# Nanobody mutations against an EFTu/EF1A C-terminal domain

The target was the translation elongation factor EFTu/EF1A C-terminal domain-containing protein from Variovorax beijingensis.

Target sequence: MPIAIIDFFDSNNGGRITPPYSGFRPKINVGGIHTSCFVESKEGEEVFNFGLKHKVSLRLIFPEIHTKTFVVGEDVELFEGSKLVGKGVIVDV

Starting nanobody, numbered sequentially rather than by an antibody scheme: QVQLVESGGGLVQPGGSLRLSCAASGSFSSNGIEGWYRQAPGKQRELVAHILGDGSTLYADSVKGRFTISRDNAKNTVYLQMNSLKPEDTAVYYCNEFEWPSGYSPVSRSRVRVSWGQGTQVTVSS

Modelled complex:
């Protein structure tokens, strides 16, 4: 299961008003592969507070999706609709 | 881009210990994450341990309680203390750094930069 380090963006940066809960379900873009996933804390956090880096698992809703871009060092973008709510990097696969 | 050079690998018997070192050509980024990865023949490279700027750590389940990552910022060096070594720990061990550039933001095109060492061989064999 891919692990990423993610920064989450508040509304001043075009993101969310409140921190996302662990287990929330954004769309992701990893090296041009777009899909939905559950984003869950690896550290037992209930919410992803802004201003911190978070270690998260990316649990794909559609596990049959091509994941050839899910490699260590690849960029990760998280979206809710058109809002970029988080950004980071794959650190384990 | 920082240059990373691993050392301390070698041949060791099961139950033995080794200490790996990763020397950086310059200071580690204050907003960076340093880590150790390993790759056994025919396997994918896997995370062993990370250390974040705040000193928090992450370990693979297979090494918890046996391996300890540490960082000495004054020496620009990251260490991996490996105790109770097993044959399944045999691999090439790579040091790395993930570096967040200044100005990393939603509007920025900046990307996290990754630097890798050349690797050091660890062989655990009776």
């Amino acid at each position: 299961m891919p692990i990423a380090i993610i920064d989450f963006f508040d509304s001043n940066n075009g993101g969310r008003i409140t921190p996302p809960y662990s287990g929330f379900r954004p769309k992701i873009n990893v090296g041009g592969i777009h899909t939905s996933c559950f984003v869950e804390s690896k550290e037992g956090e209930e919410v992803f507070n802004f201003g911190l880096k978070h270690k998260v698992s990316l649990r794909l809703i559609f596990p049959e999706i091509h994941t050839k871009t899910f490699v260590v060092g690849e960029d990760v973008e998280l979206f809710e609709g058109s809002k970029l709510v988080g950004k980071g990097v794959i650190v384990d696969v | 881009q920082v240059q990373l050079v691993e050392s301390g690998g070698g041949l060791v018997q099961p139950g033995g210990s080794l200490r790996l070192s990763c020397a950086a050509s310059g200071s580690f980024s204050s907003n960076g994450i340093e880590g150790w990865y390993r790759q056994a023949p025919g396997k994918q490279r896997e995370l062993v341990a990370h250390i974040l700027g705040d000193g928090s750590t992450l370990y693979a389940d297979s090494v918890k309680g046996r391996f300890t990552i540490s960082r000495d910022n004054a020496k620009n060096t990251v260490y991996l203390q490996m105790n109770s070594l097993k044959p399944e720990d045999t691999a090439v061990y790579y040091c790395n750094e993930f570096e967040w550039p200044s100005g990393y933001s939603p509007v920025s095109r900046s990307r996290v930069r990754v630097s890798w060492g050349q690797g050091t061989q660890v062989t655990v064999s009776s």

All structures and binding effects here were computed, not measured in a laboratory.

## Step 1: N31->Y, S56->Q

In the nanobody's CDR1, N31 hydrogen-bonded to target K53, while S56 in CDR2 grazed target K55. Enlarging both was predicted to impair binding severely, and the starting design remained the template. No reliable pose emerged; tyrosine may have been too bulky to replace asparagine's bond.

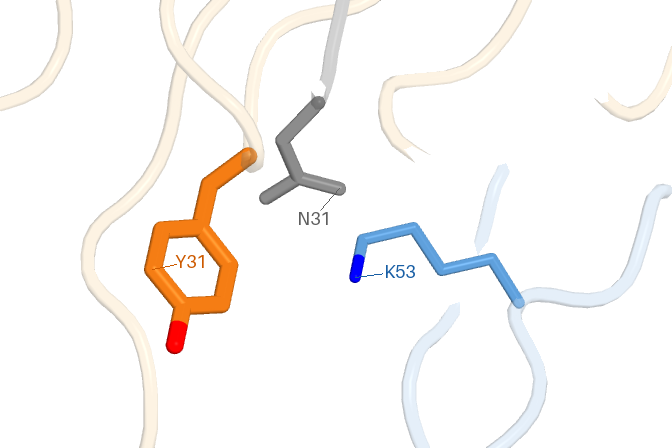
N31->Y near target K53, with the old side chain gray, the new one orange and target residues blue. Dashes in these pictures mark polar contacts in a single prediction; the description keeps to bonds found in a majority of the models.

## Step 2: L58->F, Y104->G, R111->E

CDR2's L58 lay against target K55. In CDR3, Y104 contacted target K87 and bonded to the G88 backbone, while R111 formed salt bridges with target E74 and D75. Predicted affinity decreased sharply, and the placement became uncertain. Losing a ring and setting glutamate beside two acids were both plausible causes.

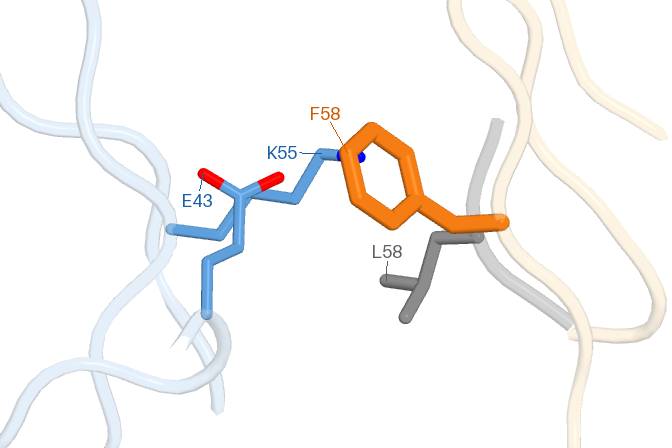
L58->F, overlaid on the earlier pose, with target E43 and K55.

## Step 3: F98->E, R111->Y

CDR3's F98 rested on target V72, V89 and V91, and R111 paired with the target's acids. The variant underperformed badly in silico, with no dependable pose. Burying a charge among valines was probably costly, as may have been the loss of arginine's charge.

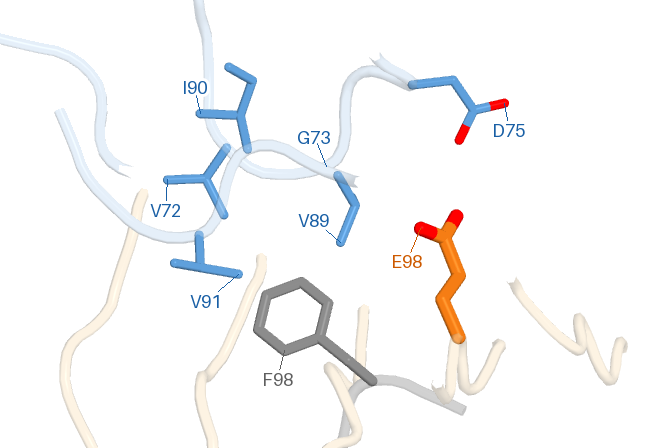
F98->E among target V72, V89 and V91.

## Step 4: F98->L, V112->N

Both F98 and CDR3's V112 covered target V89. The modelled interface deteriorated. The pose shifted, L98 reached only target V72 and V91, and N112 made no lasting contact. Hydrogen bonds from N31 to target K53 and W100 to target D7 also disappeared. Smaller or more polar side chains apparently covered the valine patch less well.

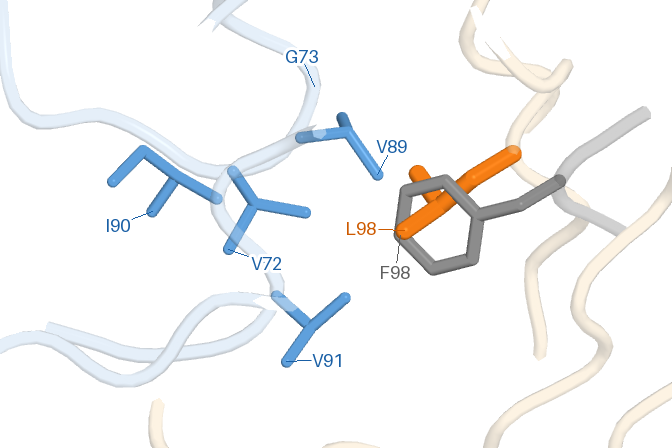
F98->L facing target V72, V89 and V91.

## Step 5: S105->G, V112->R

In CDR3, the S105 backbone bonded to target K87, and V112 touched target V89. These mutations were expected to hurt. R112 kept V89 and added a backbone bond to target D75, but G105 only brushed target F9 and N13, and Y104 lost its bond to target G88. Glycine may have loosened the loop.

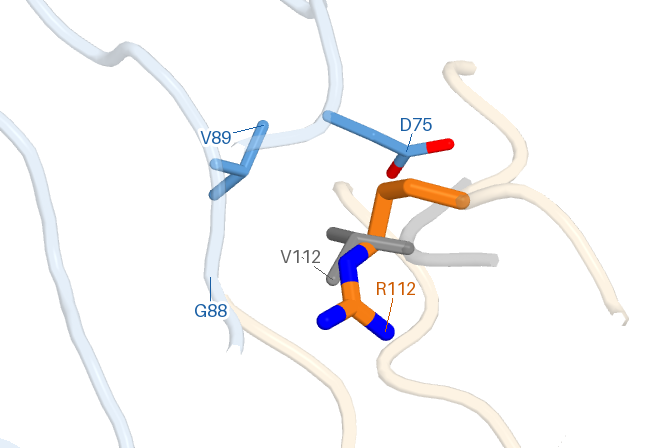
V112->R beside target D75, G88 and V89.

## Step 6: L52->Y, P106->A

CDR2's L52 leaned on target K55, and CDR3's P106 on target F9 and N13. Predicted affinity increased, making this the new template. Y52 spanned target I5 and K55, A106 met target F9, G14 and L84, and Y104 gained contact with target D7. The ring's longer reach, a loop freed from proline, or both could have contributed.

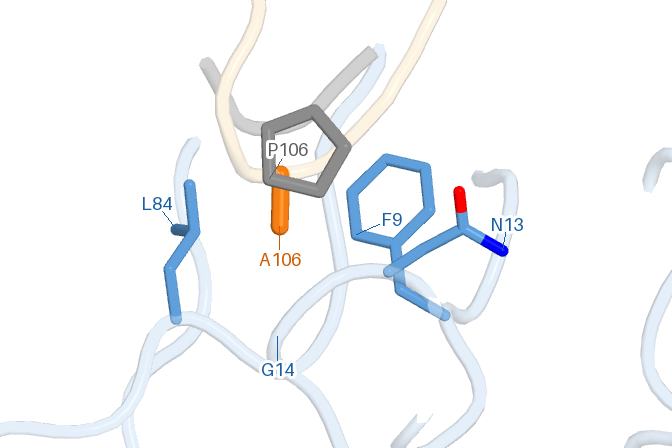
P106->A near target F9, N13, G14 and L84.

## Step 7: W100->F, R111->K

CDR3's W100 sat against target I5, K53 and V89 and hydrogen-bonded to D7; R111 formed a salt bridge with target D75. The pair was predicted to impair binding. K111 preserved the bridge, whereas F100 lost V89 and D7. That pointed toward position 100, since phenylalanine lacks tryptophan's breadth and NH donor.

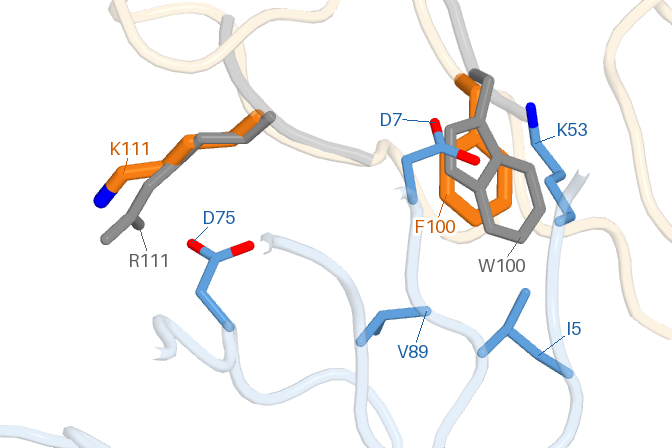
W100->F and R111->K with target I5, D7, K53, D75 and V89.

## Step 8: N31->S, Y52->Q, W100->V

N31 bonded to target K53, Y52 covered target I5 and K55, and W100 contacted target I5, D7, K53 and V89. The variant fell far below the template in silico and could not be placed reliably. Removing both rings around target I5 probably sacrificed too much packing.

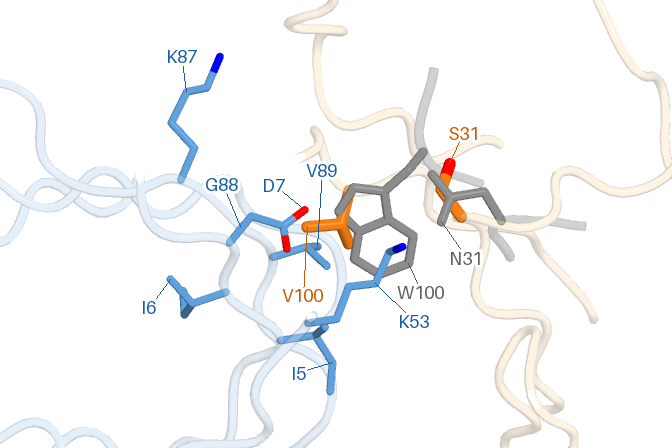
W100->V and N31->S near target I5, D7, K53 and V89.

## Step 9: W100->D, A106->R, V114->Y

Within CDR3, W100 bonded to target D7 amid nonpolar contacts, A106 touched target F9, G14 and L84, and V114 skimmed target G73. Predicted affinity decreased steeply, leaving no trustworthy pose. Aspartate could have repelled target D7, and the two larger residues may have crowded the interface.

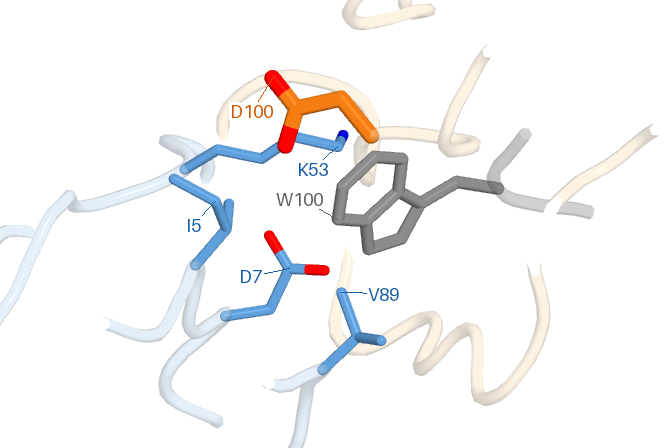
W100->D, overlaid on the earlier pose, with target I5, D7, K53 and V89.

## Step 10: I33->V, L58->Y, R111->K

CDR1's I33 touched target I5, L58 touched target K55, and R111 paired with target D75. The modelled interface improved, and all three mutations entered the template. Each new residue kept its partner, although K111 made no salt bridge and A106 left target L84. CDR2's H50 gained a hydrogen bond to target K55, perhaps because Y58 helped position that lysine.

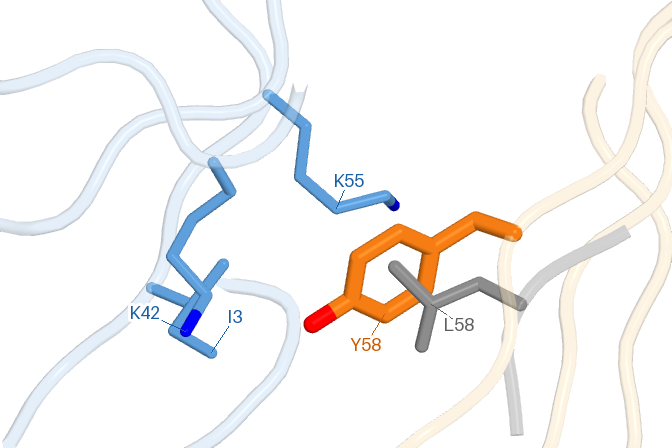
L58->Y near target I3, K42 and K55.

## Step 11: S102->A, S110->G

In CDR3, S102 had no persistent target contact, and S110 only grazed target K87. This variant outperformed the template in silico and replaced it. Neither new residue held a contact, but A106 regained target L84 and S108 added a hydrogen bond to target K87. The effect was probably indirect, through the loop's shape.

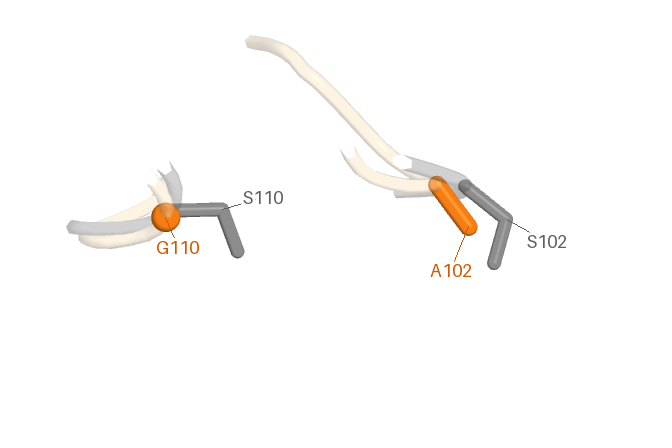
S110->G and S102->A, with no target residue close enough to draw.

## Step 12: W100->D, Y104->Q

W100 covered target I5, K53 and V89 and bonded to D7. Y104 lay along target D7, K87 and G88, bonding to the G88 backbone. Replacing both was expected to hurt greatly, and no credible pose resulted. The loop lost two broad rings and again presented an acid toward target D7.

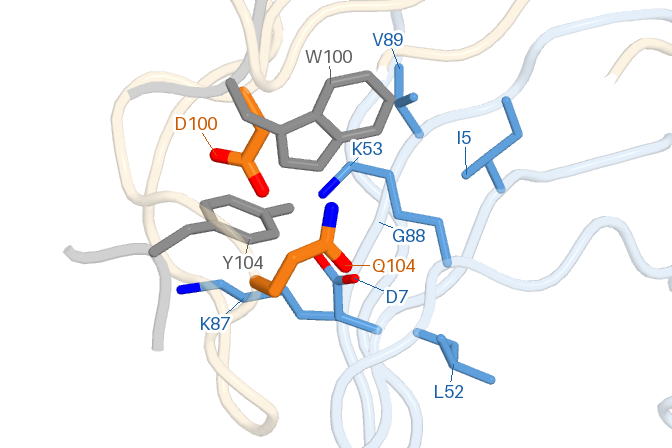
Y104->Q and W100->D, overlaid on the earlier pose, near target I5, D7, K87 and G88.

## Step 13: Y58->M, Y104->L

In the template, Y58 rested on target K42 and K55, and Y104 on target D7, K87 and G88. Predicted affinity decreased. M58 contacted target E43 and K55, while L104 contacted target F9 and K87 without the G88 bond. H50 and Y52 lost their bonds to target K55, suggesting that aliphatic replacements supported the polar network poorly.

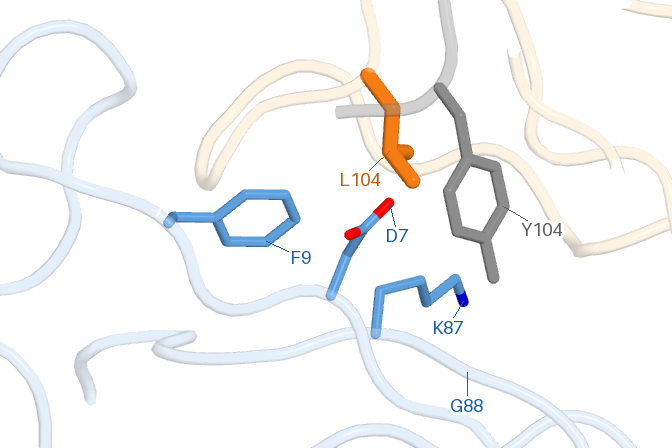
Y104->L with target D7, F9, K87 and G88.

## Step 14: Y52->K, Y58->R

Y52 touched target I5 and bonded to K55, while Y58 lay against target K42 and K55. The modelled interface deteriorated drastically. Both new residues formed salt bridges with target E43 but gave up the tyrosines' contacts. The bridges apparently could not offset lost packing and added positive charge near the target's lysines.

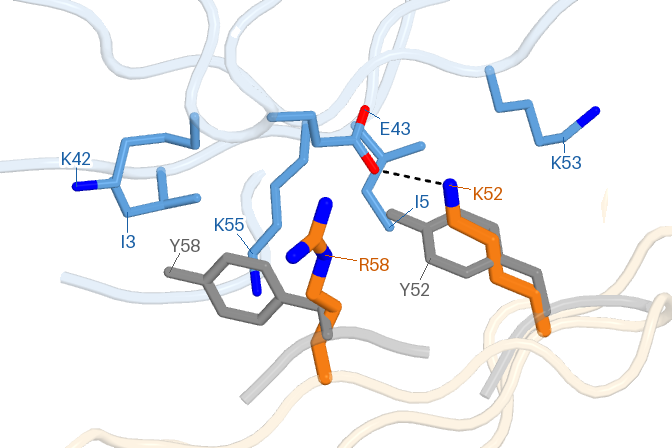
Y58->R and Y52->K near target I5, K42, E43 and K55.

## Step 15: Y52->W, K111->R

Y52 linked target I5 and K55, and K111 leaned on target D75. The variant underperformed in silico. R111 restored salt bridges to target E74 and D75, but W52 kept only target I5. The missing tyrosine hydroxyl, and with it the K55 bond, was the likelier cause.

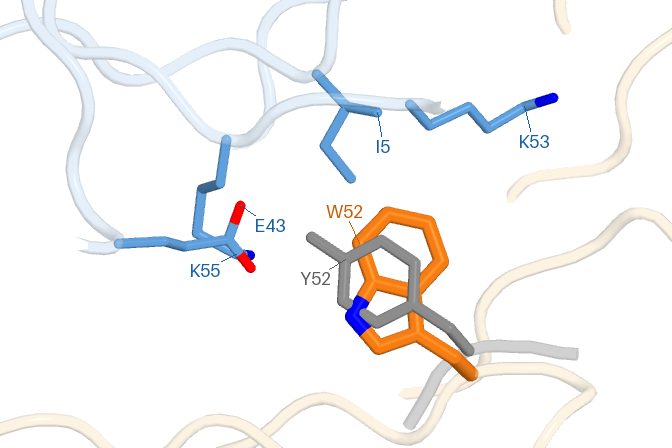
Y52->W beside target I5, E43, K53 and K55.

## Step 16: Y52->R, F98->T

Y52 contacted target I5 and K55, and F98 covered target V72, V89 and V91. These mutations were predicted to impair binding heavily, and the pose was unresolved. Threonine was probably too small for the valine patch, and arginine may have repelled target K55.

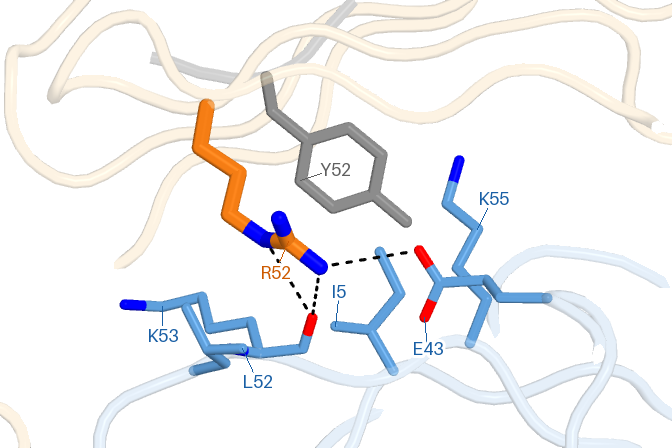
Y52->R near target I5, E43, K53 and K55.

## Step 17: Y104->W, K111->R

Y104 packed along target D7, K87 and G88 and bonded to the G88 backbone; K111 touched target D75. Predicted affinity was essentially unchanged, so the template stayed. W104 retained D7 and K87 and hydrogen-bonded to D7 instead, while R111 bridged target E74 and D75. Either both swaps were tolerated or their effects cancelled.

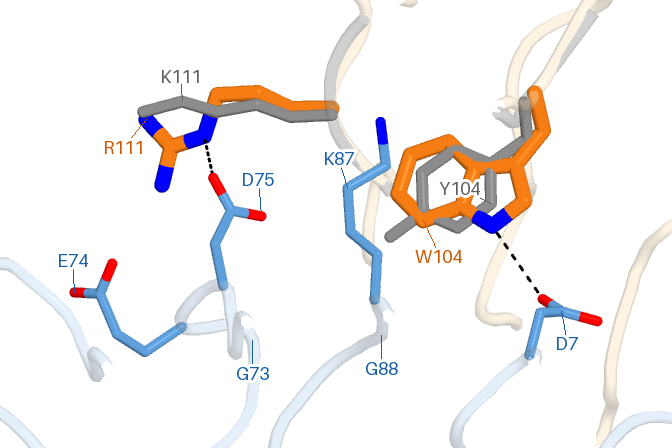
Y104->W and K111->R with target D7, E74, D75, K87 and G88.

## Final design

The step 11 variant was best overall, far outperforming the start in silico with a confidently modelled interface. It carried I33->V, L52->Y, L58->Y, S102->A, P106->A, S110->G and R111->K.

Final sequence: QVQLVESGGGLVQPGGSLRLSCAASGSFSSNGVEGWYRQAPGKQRELVAHIYGDGSTYYADSVKGRFTISRDNAKNTVYLQMNSLKPEDTAVYYCNEFEWPAGYSAVSRGKVRVSWGQGTQVTVSS

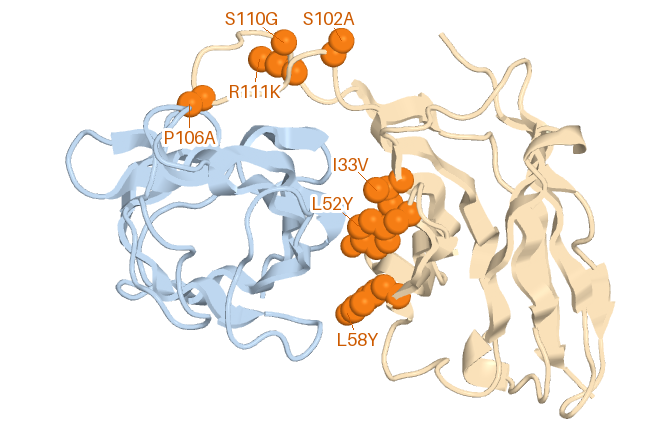
The final complex, with the target pale blue, the nanobody pale orange and mutated side chains as orange spheres.

## What the predictions favor

Because every step combined mutations, individual preferences were inferences. The predictions favored an aromatic core in CDR3: F98 on target V72, V89 and V91, and W100 covering target I5, K53 and V89 while bonding to D7. Position 104 suited a ring able to hydrogen-bond, either tyrosine or tryptophan, beside target D7 and K87.

In CDR2, tyrosines at 52 and 58 fared best, surrounding target K55 together with H50. Elsewhere, the models favored asparagine at 31 for target K53, a small nonpolar residue at 106 for target F9 and L84, valine at 112 for target V89, and lysine or arginine at 111 for target D75. The S105 and S108 backbones held target K87, while framework Y37, L47 and W116, never mutated, contacted target V91, D92 and V72, respectively.

The predictions argued against shrinking the aromatic residues, placing acids at 98, 100 or 111, and trading the CDR2 tyrosines for positive charges, even where new salt bridges formed.